The target was PSF1 from Xenopus laevis, a subunit of the GINS complex that acts in DNA replication.

Target sequence: MFCEKAIELIRELQRASDGQLPAFNEDGIRQILEEMKALYEQNQADVNEAKTEGRSDLIPTIKFRHCCLLRNRRCIVAYLYDRLLRIRALRWEYGSVLPSALRFHMSTEEMDWFNQYKRSLATYMRSLGGEEGLDITQDMKPPKSLYIEVRCLRDYGEFEIDDGTTILLKKNSQHFLPRWKCEQLIRQGVLEHVLS

Its binding site was a helical surface on which aliphatic and aromatic side chains lay among lysines and arginines. The starting design, a 94-residue minibinder, met this surface with its first, second and fourth helices.

Starting binder sequence: GDEEELDRIEQKLAITKLMFNPEAGGHYLATKMLELRAGADSGELSKEEMEEKVDEMLSFVNENTDVPVTKEQFKEFLKDLFQDGSESLQEFLS

In silico complex, binder last:
């Protein structure tokens, strides 16, 4: 049955608990892309024949393959999207340097995306700090008036910061966050300001 | 008719082939599509910012395929791709 490997890929990720990142299933992705390529090539040939030879009897088969291709496409995109969300959360849990065990679970493309995400965050923080800038990946001395370092006192879940980025607030994790976003959570006892 | 439907299928096949072809920059296109969805679902992107991301992706598609794609056709492609997206994303893509 078409799309069985794509469905298995999604089930693999759903079985992993939140906050875990299973190894990237390169073989599974490759097999799905090979199925999609076969579907694409068969459809190209049949569309061409339907147009040039008047073979309208091929149209139902073309539509069926197209639906299979769309299902595979949606499954791959869902798999990649869920993994990107998990990887984005890892930046907030582990900081700028991921443990080697997690890096071995990531594809080259995922690692490139993670590095770009880190640079975008650093650039945004630098723009807020003026010429001196803020670089939470290399310098732990942020401008005191705009950003503060906080520690999570208990698990809170996902928290949205100003640029729309969502972070995971786990017990004992440390974050460098805008002061105005932290005030309510500090009052509630979820975060504490780390003075240094 | 049938020929028009086949032309639309060919157009959608071309975009899909581009998405999953790393030599043609498919990583860039797929990444931008995922960033649009993430920003729309979280509410972090304004409507204007979502339009800018769509325009950026559309320009890339038209530079890298032989089949011209309108903005409306590209939004239809995204709507099908992200059927499980938020109401905000679905409203934007409509």

All structures and binding effects described here were predicted by computation, and none was measured in a laboratory. Each trial made one mutation in the parent, meaning the best design up to that point, and was judged against it.

## Trial 1: M19W

Met19, in the binder's first helix, rested against the target's Arg73. With M19W, predicted binding dropped. The tryptophan reached target Ile76 and Val77 as well as Arg73, but the binder shifted, and its Leu6 and Phe20 traded some of their partners for others. The bulky ring may have gained its contacts at the expense of the fit along the rest of the helix. Methionine was retained.

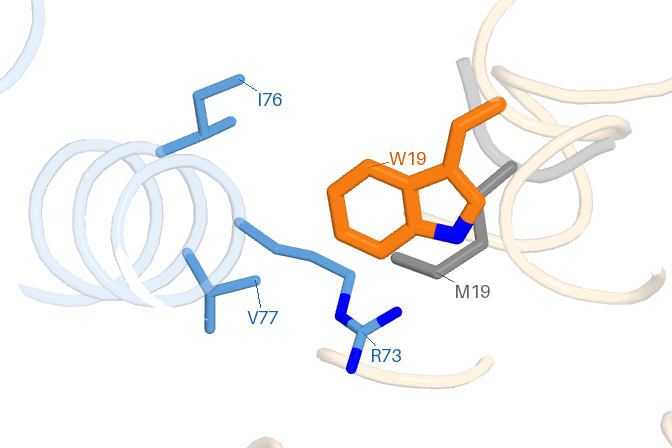
M19W beside target Arg73, Ile76 and Val77, with the old binder laid onto the new pose, the old side chain gray, the new one orange and target residues blue. Throughout, dashed lines are the polar contacts of just the one model drawn; the text counts only contacts that most of the models share.

## Trial 2: I9Y

Ile9, also in the first helix, lay against target Ile62 and His66. The I9Y variant showed a large increase in computed affinity over the parent. Tyrosine kept both partners and added target Lys63. The pose also moved, giving binder Asp2 a hydrogen bond to target Ser56 and bringing binder Glu35 against target Trp113. A broad aromatic ring probably covered this patch, including the hydrocarbon part of the lysine, better than isoleucine could. I9Y was carried forward.

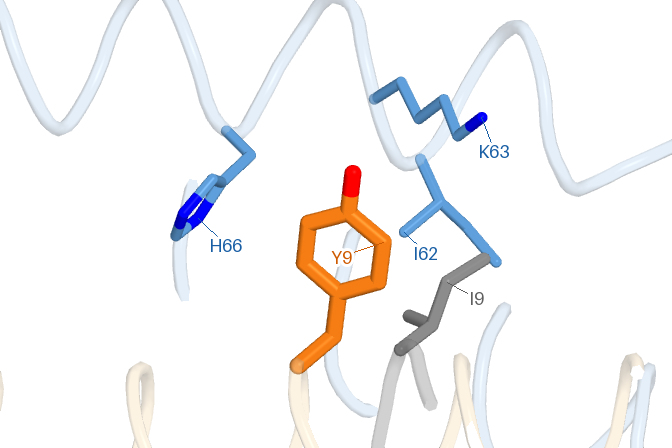
I9Y with target Ile62, Lys63 and His66.

## Trial 3: A38M

Ala38, in the second helix, made a backbone hydrogen bond to target Arg88. In the prediction, A38M made for an essentially unchanged binder. Methionine spread across target Tyr81, Leu84, Leu85, Arg88, Trp113 and Met140. However, the binder shifted: its Asp2 left target Ser56 and Ile59, and its Glu5 lost a salt bridge to target Lys63. Losses in the first helix may have offset the new packing, and the parent stood.

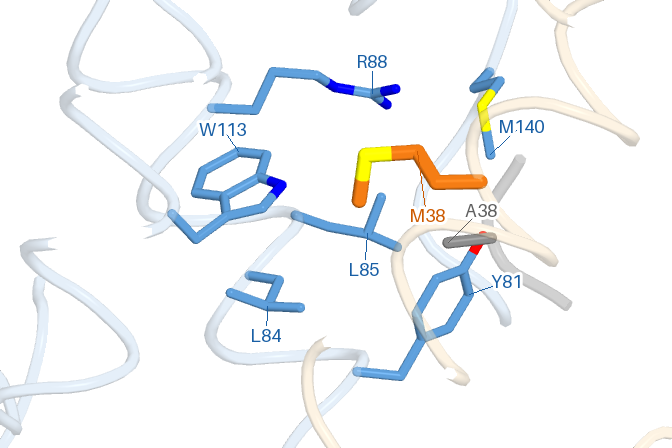
A38M among target Tyr81, Leu84, Leu85, Arg88, Trp113 and Met140.

## Trial 4: L6W

Leu6, early in the first helix, contacted target Val47, Ala50 and Lys51. The modelled effect of L6W on binding was neutral. Tryptophan held on to Val47 and Lys51 but not Ala50. Nearby, binder Glu3 gained a salt bridge to target Lys51, while binder Asp2 and Glu5 lost interactions. The extra bulk seemed to rearrange this end of the interface without improving it, so leucine stayed.

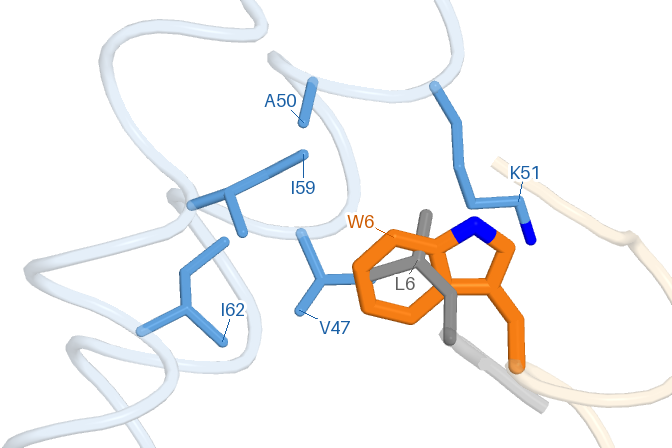
L6W near target Val47, Ala50, Lys51, Ile59 and Ile62.

## Trial 5: K17S

Lys17, in the first helix, leaned on target Tyr40. With K17S, the binder was expected to bind about as tightly as before. Serine still touched Tyr40, which suggested that neither the length nor the charge of lysine was essential there. The mutation was not kept.

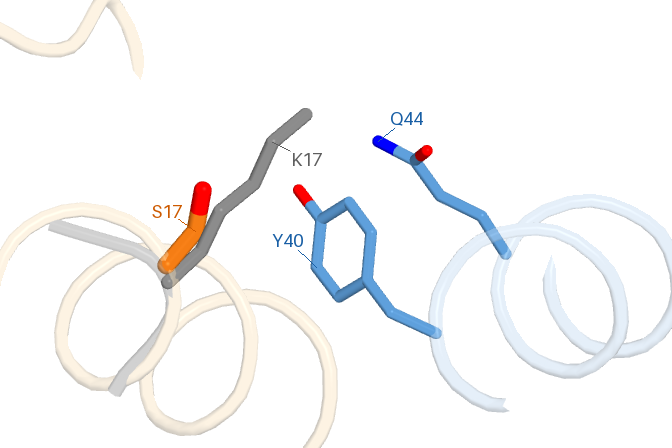
K17S with target Tyr40 and Gln44.

## Trial 6: D80Y

Asp80, in the fourth helix, had no consistent contact with the target in this parent. D80Y was predicted to tie with the parent on binding. Tyrosine settled against target Leu70, and the pose moved, with new contacts that included binder His27 against target Leu80. These additions did not explain the level outcome. Aspartate remained.

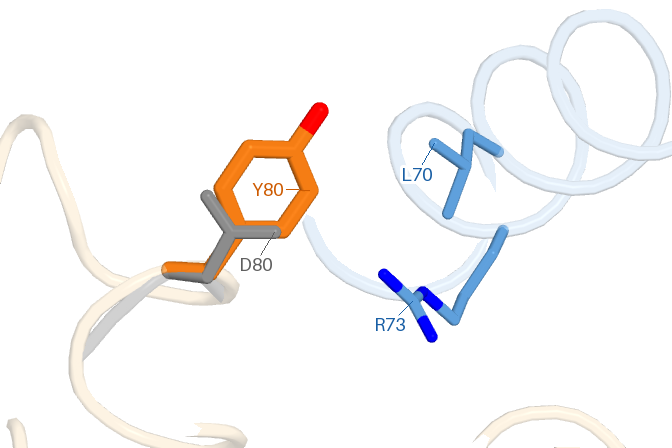
D80Y near target Leu70 and Arg73, with the old binder laid onto the new pose.

## Trial 7: K12D

Lys12, in the first helix, lay against target His66. With K12D, predicted binding rose. Aspartate preserved that contact and formed a salt bridge with target Arg73. As the pose adjusted, binder Asp80 paired with target Arg74 and binder Leu81 and Phe82 met target Val77, although binder Thr16 and Met19 stopped packing against Arg73. Exchanging a positive charge for a negative one probably suited this basic stretch of the target. K12D joined I9Y in the parent.

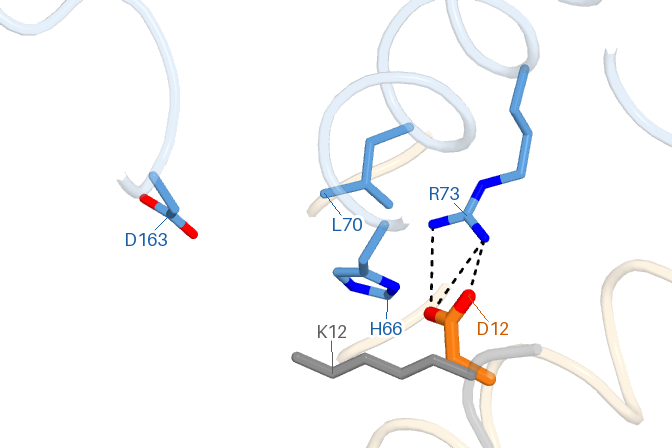
K12D with target His66, Leu70, Arg73 and Asp163.

## Trial 8: K17N

In the new parent, binder Lys17 still rested on target Tyr40. The computed affinity of the K17N variant roughly matched the parent's. Asparagine maintained the contact, as serine had, so the position appeared tolerant of polar side chains of different lengths. Lysine was left in place.

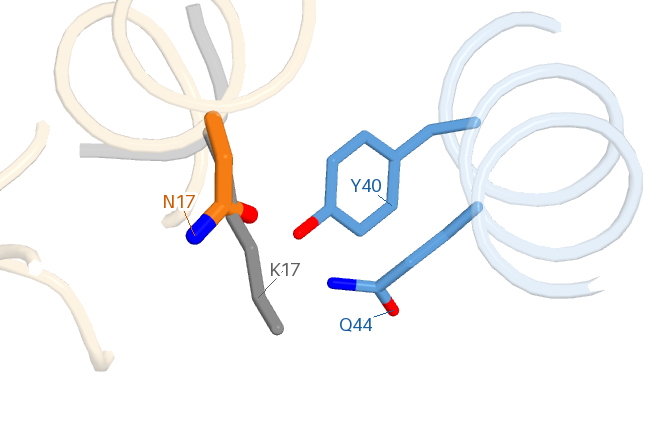
K17N with target Tyr40 and Gln44.

## Trial 9: A38M

Binder Ala38 now only grazed target Tyr81, Leu84 and Arg88. In this background, A38M made for a slightly better predicted binder. Methionine packed against all of these and against target Leu85 and Trp113, this time without shifting the binder or costing contacts elsewhere. The comparison with trial 3 suggested that filling this largely hydrophobic patch helped a little when the rest of the interface could stay in place. A38M was carried forward.

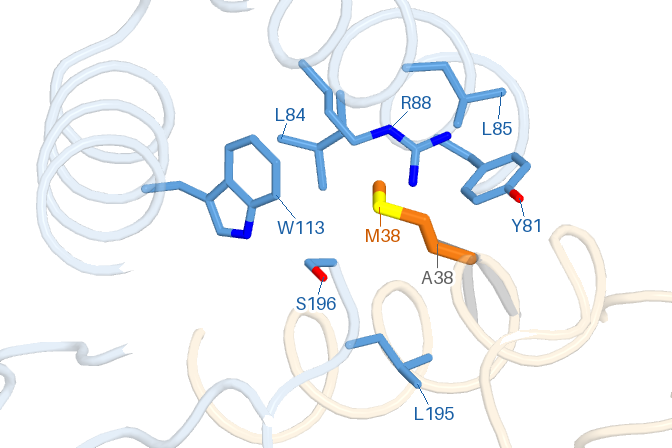
A38M among target Tyr81, Leu84, Leu85, Arg88 and Trp113, with the old binder laid onto the new pose.

## Trial 10: F20L

Phe20, late in the first helix, sat among target Leu33, Met36, Arg73 and Ile76. The predicted effect of F20L was neutral for binding. Leucine kept Leu33 and Met36 but exchanged Arg73 and Ile76 for target Lys37 and Tyr40. One set of nonpolar contacts apparently substituted for another, so an aromatic ring did not seem to be required. The parent kept phenylalanine.

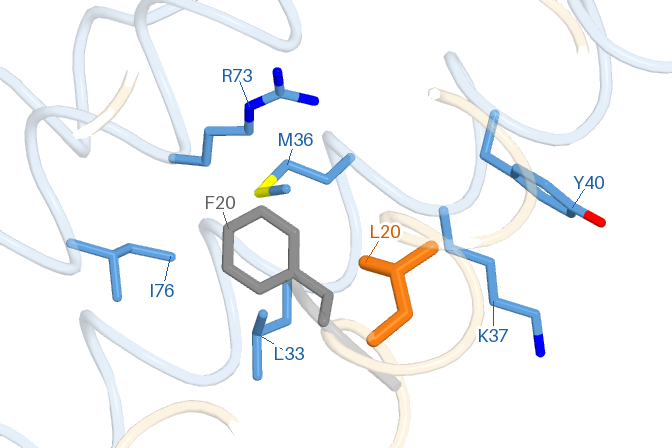
F20L among target Leu33, Met36, Lys37, Tyr40, Arg73 and Ile76.

## Trial 11: L45I

Leu45 lay in a binder loop and made no lasting contact with the target. With L45I, binding was expected to be about as tight as the parent's. Isoleucine did not engage the target either, and a conservative exchange at such a position probably had little to act on. It was not adopted.

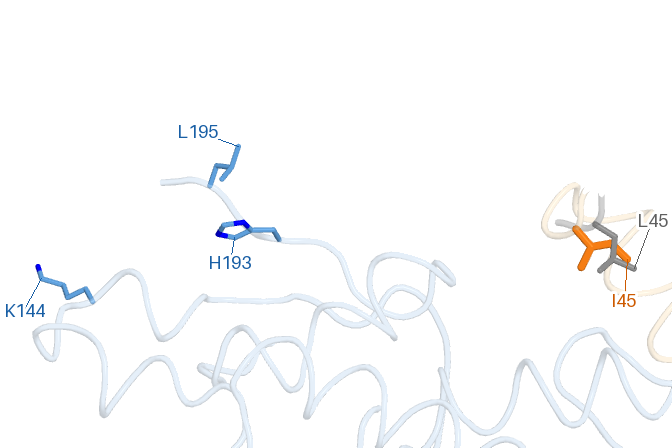
L45I with target Lys144, His193 and Leu195.

## Trial 12: A30I

Ala30, in the second helix, had no stable partner on the target. A30I was predicted to win narrowly over the parent on binding. Isoleucine just brushed target Leu80, and binder Met19 regained its contact with target Arg73. The larger nonpolar side chain may have filled a little space at the edge of the interface, although so light a contact left the reason uncertain. A30I entered the parent.

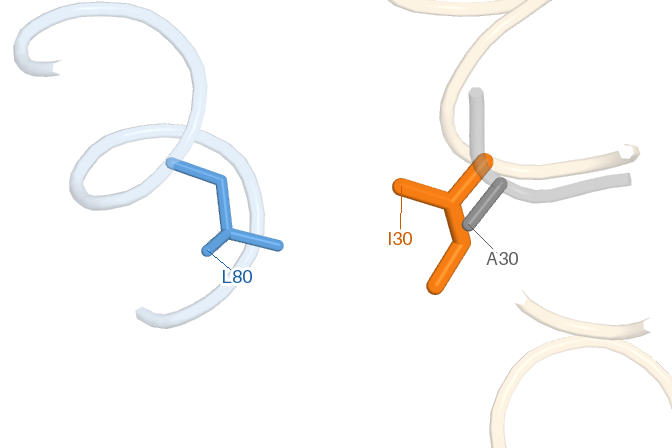
A30I beside target Leu80.

## Trial 13: Q83W

Gln83, in the loop after the fourth helix, lay against target Arg74. With Q83W, modelled binding stayed level. Tryptophan touched the same arginine, while binder Asp80 gained a backbone hydrogen bond to it and binder Leu13 lost contact with target Gln44. The ring found no new partner, which may explain why its size brought no benefit. Glutamine was retained.

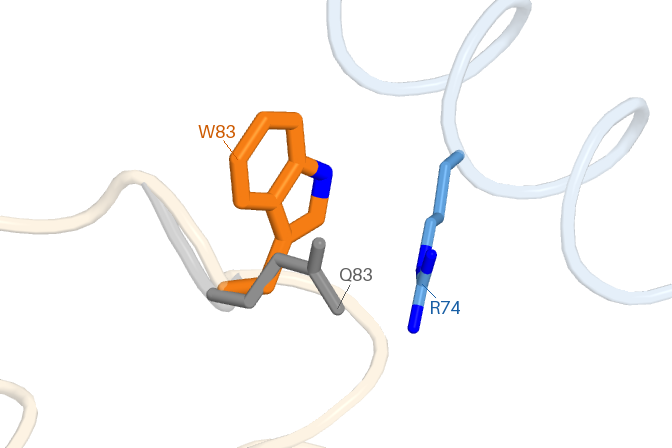
Q83W beside target Arg74.

## Trial 14: M38L

Binder Met38 contacted target Tyr81, Leu84, Leu85, Arg88 and Trp113. The M38L variant had about the same predicted affinity as the parent. Leucine kept Tyr81, Leu84 and Arg88 but did not reach Leu85 or Trp113, suggesting that methionine's longer reach added little. Methionine stayed.

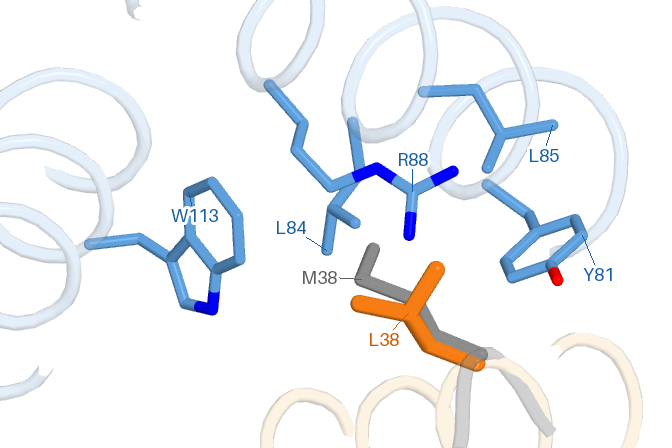
M38L among target Tyr81, Leu84, Leu85, Arg88 and Trp113.

## The resulting design

The best design of the series was I9Y/K12D/A30I/A38M. It ranked far above the starting design in predicted binding, and its interface was modelled with confidence.

Final binder sequence: GDEEELDRYEQDLAITKLMFNPEAGGHYLITKMLELRMGADSGELSKEEMEEKVDEMLSFVNENTDVPVTKEQFKEFLKDLFQDGSESLQEFLS

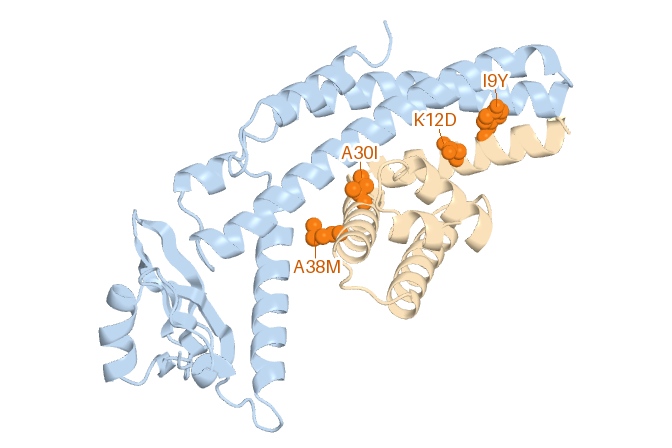
The whole final complex, with the target pale blue, the binder pale orange and the side chains of I9Y/K12D/A30I/A38M as orange spheres.

## What the target wanted from a binder

The predictions favored, above all, an aromatic side chain at binder position 9, where tyrosine covered target Ile62, Lys63 and His66. Next came an acidic residue at position 12, paired with target Arg73. Smaller gains came from nonpolar residues in the second helix: isoleucine at position 30, near target Leu80, and methionine at position 38, against target Tyr81 and Leu84. The gain at 38 depended on the background, and leucine served about as well.

Several unchanged binder residues carried the rest of the modelled interface. Leu6, Leu13, Phe20, Leu34 and Leu81 supplied hydrophobic packing. Asp7 and Glu10 paired with target Lys51, and Asp80 with target Arg73 and Arg74, although most of these binder positions were never varied.

The predictions argued against tryptophan at binder position 19 and preferred aspartate to lysine at 12. Large aromatics at 6, 80 and 83 offered no advantage, nor did shorter polar residues at 17. Overall, they favored acidic groups facing the target's basic residues and nonpolar side chains sized to add packing without sacrificing the fit elsewhere.